# Reading a Predicted Interface: A Minibinder Against a DUF3151 Domain-Containing Protein

Target, a DUF3151 domain-containing protein: MTIHENLLGGPPPTHLPDDPEPRELLAKGTSPAEVAGRYPASSLAWAQLADDAFERGAAVESYAYARTGYHRGLDALRRSGWKGHGPVPWEHEPNRGFLRALHALARAAQAIGEQEEYERCTQFLKDSSEAAARTLG

Starting binder, a minibinder: GDDDDDDDDDDDDSLSLYLFALAIAAILNNANNDDDGGDGDGEYTAKILKIMVKDFFKYYRDIENLDPDELKRILRRLRRLARRRRRS

Folding the sequences together gives this model.
Amino acid sequence: MTIHENLLGGPPPTHLPDDPEPRELLAKGTSPAEVAGRYPASSLAWAQLADDAFERGAAVESYAYARTGYHRGLDALRRSGWKGHGPVPWEHEPNRGFLRALHALARAAQAIGEQEEYERCTQFLKDSSEAAARTLG
Amino acid sequence: GDDDDDDDDDDDDSLSLYLFALAIAAILNNANNDDDGGDGDGEYTAKILKIMVKDFFKYYRDIENLDPDELKRILRRLRRLARRRRRS
Repeated sequence: MTIHENLLGGPPPTHLPDDPEPRELLAKGTSPAEVAGRYPASSLAWAQLADDAFERGAAVESYAYARTGYHRGLDALRRSGWKGHGPVPWEHEPNRGFLRALHALARAAQAIGEQEEYERCTQFLKDSSEAAARTLG
Repeated sequence: GDDDDDDDDDDDDSLSLYLFALAIAAILNNANNDDDGGDGDGEYTAKILKIMVKDFFKYYRDIENLDPDELKRILRRLRRLARRRRRS
């Protein structure tokens, strides 16, 4: 049964598979640089790097980390059936690394004066998950 | 005002990729100039930078279907436009 549905309320949500090891390492206090180096597919680790850099005032560094997490998240979404759009629910915890990276990318883009990228990423976040946009925004 | 060819400028994607390249370069520069002697993450800092550089070229190529020579042309064009604004 093909998922090529005509819109009945939008495309189906995408639920990334769980990846608990980078999440657990971050929770134990392992540095995000180590976690990203060991688990480079983890958008969560890159998003944490982006958040930390932004807190230091290093918006350009934050942008690079956020974009990496964003791209890695897009790869994972596509591998899970995402077709370039549709919901990525915040309520599904394995999705949160991508959503946090996308938010961090929008935030860093705005801080460095990239207004069009900020607007695109902010809208993309809302389209993906209104709950993420409210929680992070 | 030059509305007759407002689509010949696809700056969004090329500027985003240019910015990503500059951001990676800024991280490299900070890692080399770190005066605090490293905080024990030096090995992983170098590793994640290599990952980000590889990702830049992978995703740039996958999204834009461009090779590195196309990136060089984009960067050269931006430099040329900046120079011509100062005169003539």

Nothing here was tested at the bench: the structures and every effect on binding are a model's predictions.

## Leu19 to Thr, Ile27 to Val

What happens when two oily residues on the binder's first helix are trimmed, Leu19 to the small, polar Thr and Ile27 to the slightly shorter Val?

Result: Predicted affinity increases, and this candidate becomes the baseline. Leu19 packs on the target's Tyr63, Ile112 and Glu114. Thr19 gives up Ile112 but adds a hydrogen bond to Glu114, which probably suits that polar neighbor better than leucine does. Val27 keeps its predecessor's contacts with the target's Glu61 and Tyr65. The two edits are not separated.

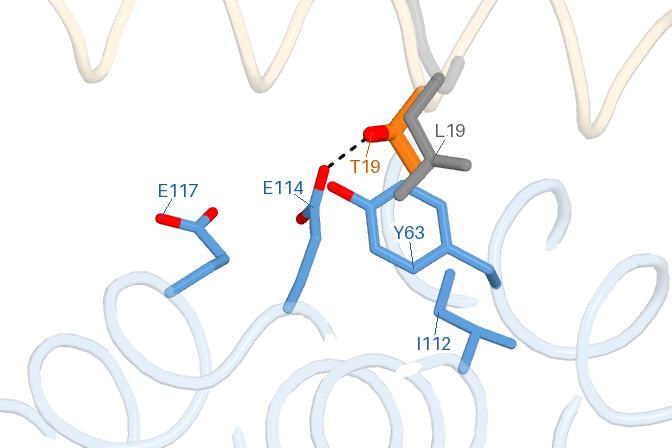
Leu19 to Thr on the binder, old side chain gray and new one orange, with the target's Tyr63, Ile112, Glu114 and Glu117 in blue. Each close-up shows one of several predicted models, with close polar atoms joined by dashes; the discussion ignores those that don't recur across predictions.

## Asp12 to Arg, Tyr44 to Ile

Can the binder reverse a charge at the start of its first helix, Asp12 to Arg, while Tyr44 on the second helix becomes the smaller, purely oily Ile?

Result: The pair is predicted to be neutral, so the baseline stays. Asp12 sits near the target's Glu116, a like charge; Arg12 removes that clash but finds no steady partner. Ile44 still packs on the target's Ala33 and Glu34, as Tyr44 does. Binder Leu15 loses its contact with Glu114, which may offset any relief at position 12.

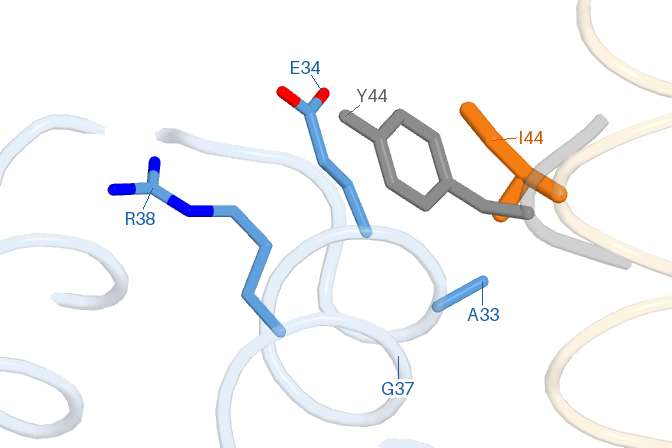
Tyr44 to Ile on the binder, with the target's Ala33, Glu34, Gly37 and Arg38.

## Asp6 to Asn, Ala23 to Met, Tyr44 to Val, Ile48 to Gln

How does the interface take four edits: Asp6 to Asn in the leading loop, Ala23 to Met on the first helix, and Tyr44 to Val and Ile48 to Gln on the second?

Result: Predicted affinity is much lower, and the baseline is kept. The model finds no pose it trusts, so the new contacts can't be read. In the baseline, Ala23 fits against the target's Val60, Tyr63 and Ala64, and Ile48 against Ala33, Ala36 and Trp46. A longer side chain at 23 and a polar one at 48 could each disturb those surfaces, but nothing here tells them apart.

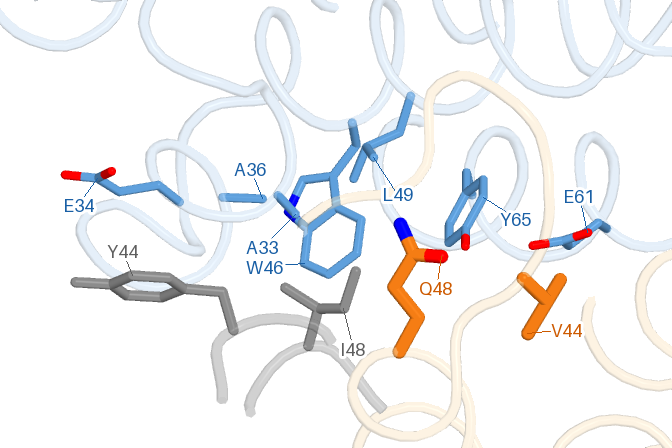
Ile48 to Gln and Tyr44 to Val, laid onto the earlier design's pose, with the target's Ala33, Glu34, Ala36, Trp46, Leu49, Glu61 and Tyr65.

## Ser16 to Tyr, Thr19 to Lys, Phe20 to Tyr, Ile48 to Tyr

What if three positions become tyrosine, Ser16 and Phe20 on the first helix and Ile48 on the second, while Thr19 becomes Lys?

Result: This candidate is predicted to bind far worse, and the baseline does not move. No reliable pose emerges. Ile48 lies against the target's Ala33, Ala36 and Trp46, where a bulkier tyrosine may not fit. That is only one possible cause: Thr19 and Phe20, which also touch the target, change at the same time.

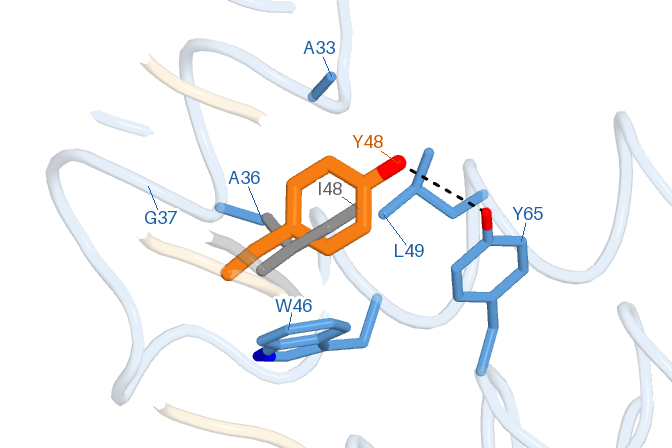
Ile48 to Tyr on the binder, with the target's Ala33, Ala36, Gly37, Trp46, Leu49 and Tyr65.

## Phe20 to Tyr, Ile24 to Phe, Ala26 to Val, Arg85 to Ser

Do larger side chains on the first helix, Phe20 to Tyr, Ile24 to Phe and Ala26 to Val, help when joined by Arg85 to Ser near the binder's tail?

Result: Predicted binding is reduced, and the baseline remains. Tyr20 keeps the target's Arg67 but trades Ala64 for His71. Phe24 still only grazes Ala64, and Val26 stays on Val60. Ser85 gains a hydrogen bond to the backbone of the target's Gly57 and packs on Ala58. Meanwhile Leu15 loses Glu114, Ala23 loses Val60, and Asn30 loses its hydrogen bond to Glu61. The gains apparently don't cover these losses.

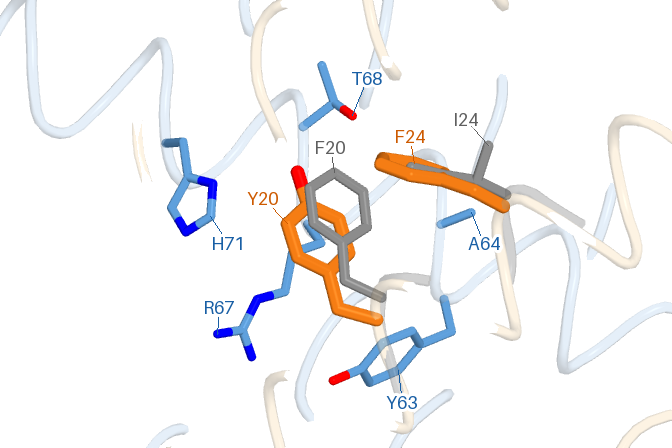
Phe20 to Tyr and Ile24 to Phe on the binder, with the target's Tyr63, Ala64, Arg67, Thr68 and His71.

## Asn30 to Ser, Lys47 to Arg, Met52 to Leu, Lys58 to Ile

Are conservative swaps safe? Asn30 at the end of the first helix becomes Ser; on the second helix, Lys47 becomes Arg and Met52 becomes Leu, alongside the less conservative Lys58 to Ile.

Result: The set is predicted to be strongly deleterious, and the baseline holds. The binding pose is lost to confident prediction. Before the edits, Lys58 forms a salt bridge with the target's Asp75, which uncharged isoleucine cannot do. Met52 also packs on Trp46, Ala64, Tyr65 and Thr68, so its replacement may matter too.

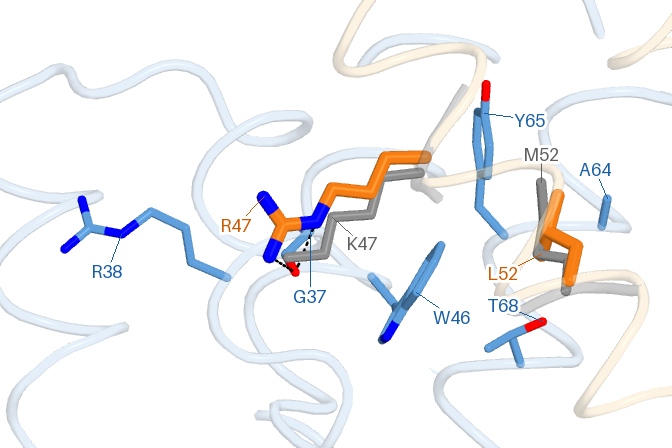
Met52 to Leu and Lys47 to Arg on the binder, with the target's Gly37, Arg38, Trp46, Ala64, Tyr65 and Thr68.

## Leu15 to Ile, Phe20 to Leu, Tyr44 to Trp, Lys47 to Glu

What follows when the first helix takes Leu15 to Ile and Phe20 to Leu, and the second takes Tyr44 to Trp and Lys47 to Glu?

Result: Predicted affinity decreases sharply; the baseline stays in place. Again the model offers no dependable pose. Phe20 packs on the target's Ala64 and Arg67, and leucine lacks its aromatic ring. Lys47 hydrogen-bonds to the backbone of Gly37, and its charge is now reversed. Either change could contribute, but the candidate cannot say which does.

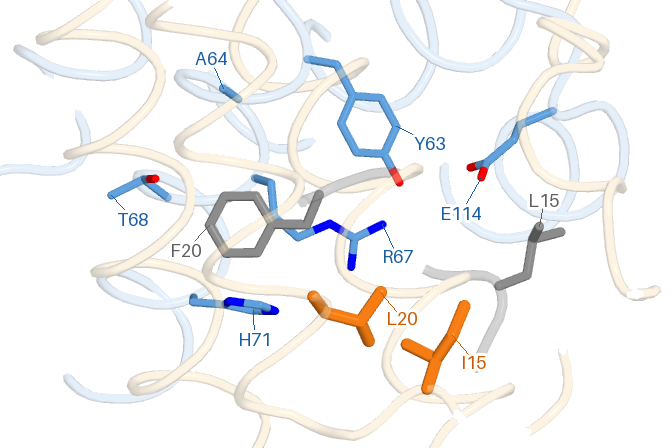
Phe20 to Leu and Leu15 to Ile, laid onto the earlier design's pose, with the target's Tyr63, Ala64, Arg67, Thr68, His71 and Glu114.

## Asp12 to Arg, Ser16 to Glu, Tyr44 to Ile, Tyr59 to Phe

Asp12 to Arg and Tyr44 to Ile return. What changes when Ser16 to Glu on the first helix and Tyr59 to Phe on the second join them?

Result: This candidate is predicted to bind better and is the new baseline. Ser16 hardly meets the target, whereas Glu16 forms salt bridges with Arg67 and Arg120, despite lying near the like-charged Glu117. Phe59 keeps His71 and adds Arg67. Since the returning pair is neutral by itself, the gain likely depends on Glu16, Phe59 or both, with the new charge pairing a plausible source.

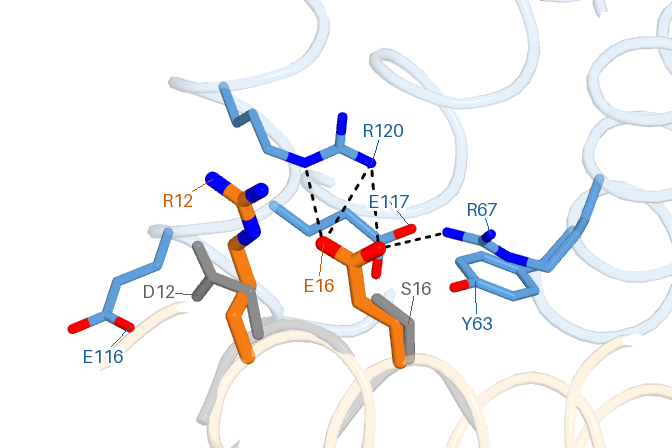
Ser16 to Glu and Asp12 to Arg on the binder, with the target's Tyr63, Arg67, Glu116, Glu117 and Arg120.

## Glu16 to Asp, Val27 to Tyr, Asp55 to Glu, Lys58 to Arg

Does keeping the charge keep the binding? Glu16 to Asp, Asp55 to Glu and Lys58 to Arg all preserve their sign, while Val27 becomes the much larger Tyr.

Result: Predicted binding is greatly reduced, so the baseline is unchanged. No confident pose remains to inspect. Val27 packs on the target's Glu61 and Tyr65, and tyrosine may be too big there. The shorter Asp16 may also reach Arg67 and Arg120 less well. With four edits together, neither idea is tested alone.

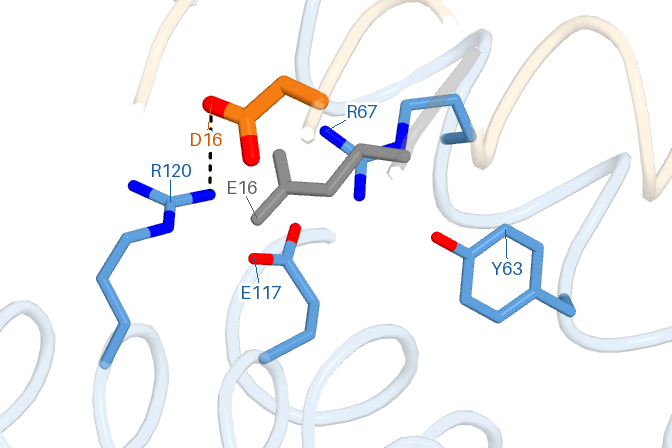
Glu16 to Asp on the binder, with the target's Tyr63, Arg67, Glu117 and Arg120.

## Ile51 to Trp, Phe59 to Glu

On the second helix, can Ile51 grow into Trp while the aromatic Phe59 becomes the charged Glu?

Result: Predicted affinity is far lower, and the baseline survives. The model can't place this candidate with confidence. Ile51 packs on the target's Pro40 and Trp46, and Phe59 on Arg67 and His71. Glutamate has no aromatic ring to keep that packing, and tryptophan may be too large at 51. The blame can't be divided between them.

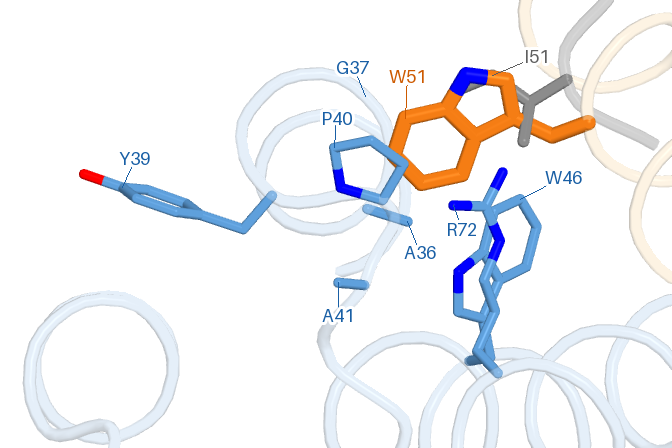
Ile51 to Trp, laid onto the earlier design's pose, with the target's Ala36, Gly37, Tyr39, Pro40, Ala41, Trp46 and Arg72.

## Lys58 to Tyr, Arg85 to Leu

What if two positive charges disappear, Lys58 to Tyr on the second helix and Arg85 to Leu near the tail?

Result: The candidate is predicted to bind much worse, and the baseline carries on. Lys58 has only a light contact with the target's Asp75; Tyr58 has no steady one, and it lacks the positive charge that suits an aspartate. Position 85 touches nothing steadily before or after. Thr19 and Lys47 lose their hydrogen bonds to Glu114 and the Gly37 backbone, while Phe20 gains His71. These shifts don't fully explain so large a drop.

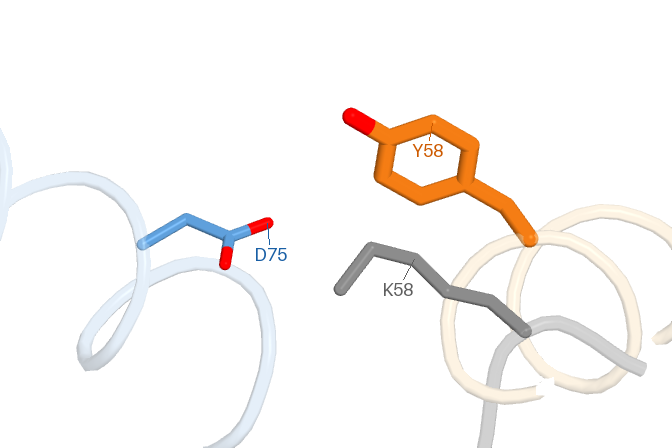
Lys58 to Tyr on the binder, with the target's Asp75.

## Ile48 to Val, Asp55 to Thr

How much do a small trim, Ile48 to Val, and the loss of a charge, Asp55 to Thr, matter on the second helix?

Result: Predicted affinity is about the same, and the baseline is retained. Val48 keeps the target's Ala33 and Trp46 but drops Ala36. Asp55 has a salt bridge with Arg72; Thr55 replaces it with a hydrogen bond to that same arginine and packs on Thr68 and His71. The exchange seems roughly even.

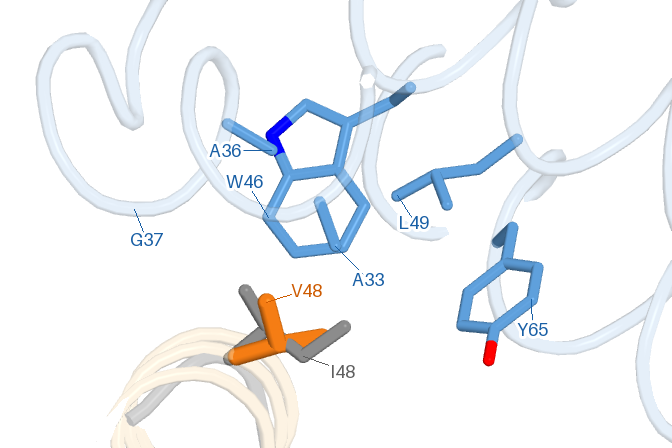
Ile48 to Val on the binder, with the target's Ala33, Ala36, Gly37, Trp46, Leu49 and Tyr65.

## Ile24 to Leu, Asp55 to Pro

Can the second helix accept a proline at Asp55, with Ile24 to Leu as a mild change on the first?

Result: The pair is predicted to be highly deleterious, leaving the baseline as it is. A trustworthy pose is missing. Ile24 barely meets the target's Ala64, while Asp55 holds Arg72 through a salt bridge. Proline removes that charge and tends to break helices, so it is the likelier culprit, though it isn't tested alone.

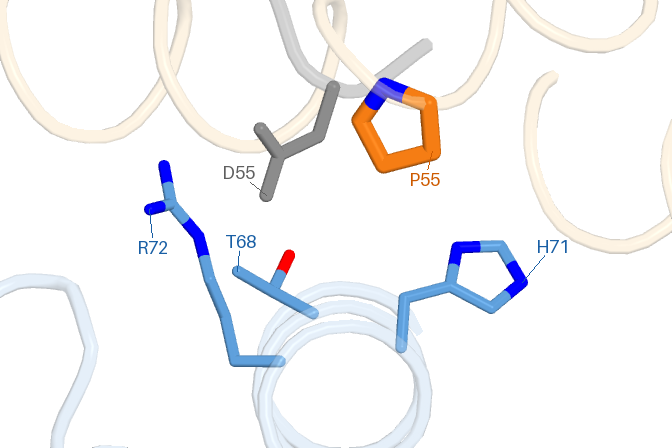
Asp55 to Pro, laid onto the earlier design's pose, with the target's Thr68, His71 and Arg72.

## Asn30 to Asp, Ile51 to Gln

What do two changes in polarity do, Asn30 to the negative Asp on the first helix and Ile51 to the polar Gln on the second?

Result: Predicted affinity drops steeply, and the baseline is not replaced. The model commits to no pose. Asn30 hydrogen-bonds to the target's Glu61, where a second negative charge is likely unwelcome. Ile51 packs on Pro40 and Trp46, a surface that polar glutamine probably suits less well. Both remain suspects.

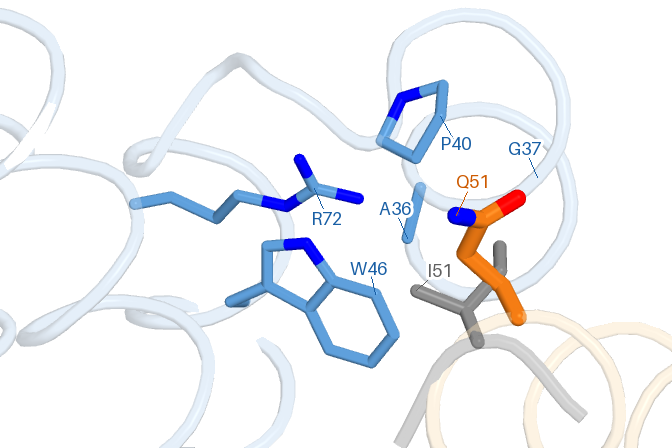
Ile51 to Gln on the binder, with the target's Ala36, Gly37, Pro40, Trp46 and Arg72.

## Phe20 to Asn, Ala23 to Glu, Ile44 to Pro, Met52 to Thr

What becomes of the interface when Phe20 turns to Asn and Ala23 to Glu on the first helix, and Ile44 to Pro and Met52 to Thr on the second?

Result: Predicted binding is far weaker, and the baseline stands. No usable pose is found. All four positions pack on the target in the baseline, Met52 against Trp46, Ala64, Tyr65 and Thr68. Less oily surface, plus a proline within a helix, plausibly explains the fall, but not edit by edit.

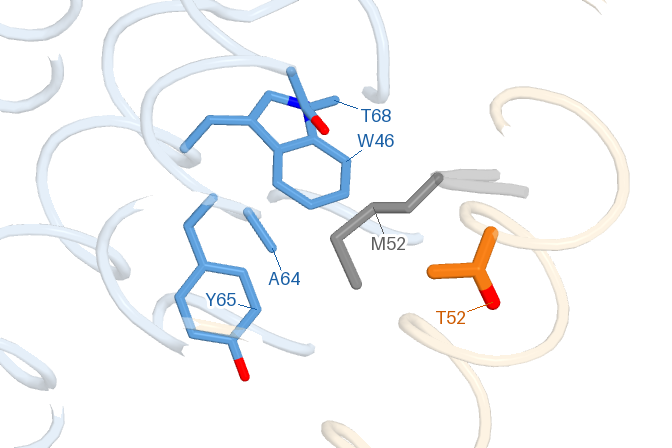
Met52 to Thr, laid onto the earlier design's pose, with the target's Trp46, Ala64, Tyr65 and Thr68.

## Ile51 to Ala, Lys58 to Ser

Is a shorter side chain enough on the second helix, with Ile51 cut to Ala and Lys58 to Ser?

Result: The candidate is predicted to bind much worse; the baseline persists. Ala51 keeps the target's Trp46 but loses Pro40, and Ser58 loses the light touch on Asp75. Lys47 drops its hydrogen bond to the Gly37 backbone, and Phe59 loses Arg67. Reduced packing by the smaller alanine probably contributes, though Lys58 changes too.

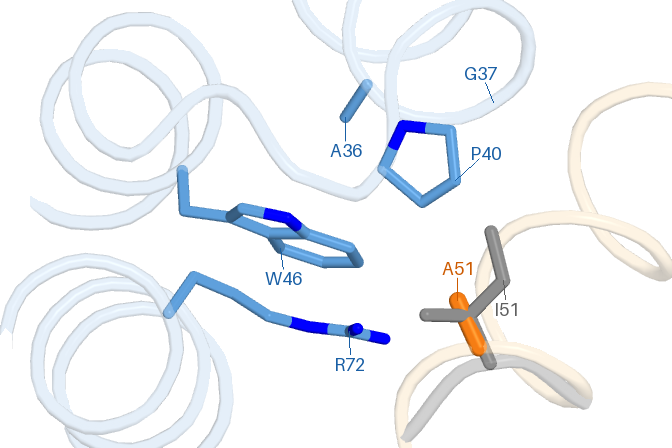
Ile51 to Ala on the binder, with the target's Ala36, Gly37, Pro40, Trp46 and Arg72.

## Leu15 to Arg, Asn30 to Lys, Asp62 to Glu, Glu64 to Pro

What do two new positive charges on the first helix, Leu15 to Arg and Asn30 to Lys, bring alongside Asp62 to Glu at the end of the second helix and Glu64 to Pro in the loop after it?

Result: Predicted affinity is higher, and this candidate becomes the baseline. Leu15 has no steady contact; Arg15 forms a salt bridge with the target's Glu114. Lys30 exchanges a hydrogen bond to Glu61 for packing on it, though Arg56 is a like charge nearby. Positions 62 and 64 touch nothing steadily. Arg15's opposite charge likely helps, but no edit is isolated.

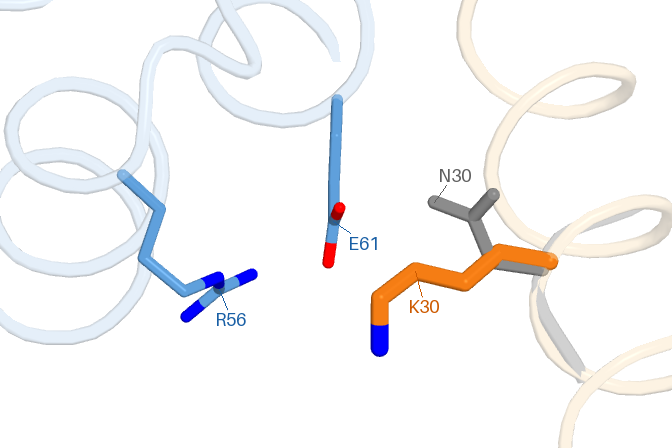
Asn30 to Lys on the binder, with the target's Arg56 and Glu61.

## The overall best

The last candidate is the best of all, with predicted affinity far higher than the starting design's.

Final binder: GDDDDDDDDDDRDSRELYTFALAIAAVLNKANNDDDGGDGDGEITAKILKIMVKDFFKFYREIPNLDPDELKRILRRLRRLARRRRRS

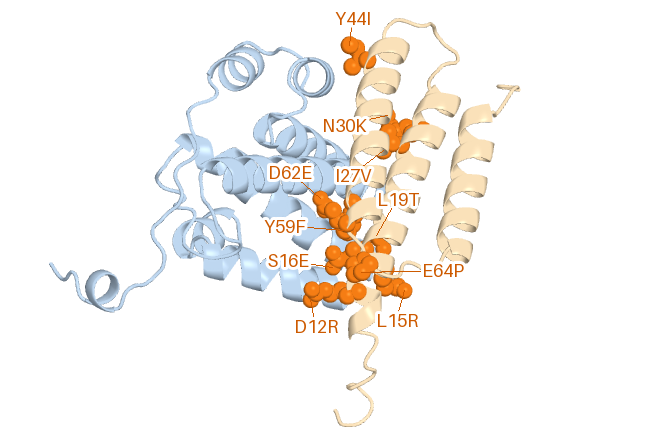
The whole final complex, target pale blue and binder pale orange, with side chains that differ from the start as orange spheres.

## What this target wants from a binder

The predictions favor two helices that share the work. On the second, Ile51 and Met52 lie against the target's Trp46, and every replacement tried at either position comes in a much weaker candidate. Keep medium-sized, oily side chains there. Position 48 wants the same character: Val is tolerated, while Gln and Tyr appear only in failures. Position 44 accepts Ile in place of Tyr.

On the first helix, keep Phe20 and the small Ala23 against the target's Ala64; no candidate that changes either one improves. Val suits position 27, and Thr suits 19, although Thr19's hydrogen bond is absent from the final design and so isn't essential.

Around this core, match charges. Glu16 faces Arg67 and Arg120, Arg15 faces Glu114, and Lys58 faces Asp75. Every replacement of Lys58 accompanies a large predicted loss, most tellingly Tyr, whose only partner edit lies at a position without steady contact. Asp55 pairs with Arg72, yet Thr can stand in. An aromatic ring at 59 packs on His71, and Phe serves well.

Avoid proline inside the helices, polar or oversized side chains against Trp46, and negative charge beside Glu61. Most of these warnings come from edits made together, so they are leanings to test one at a time, not rules.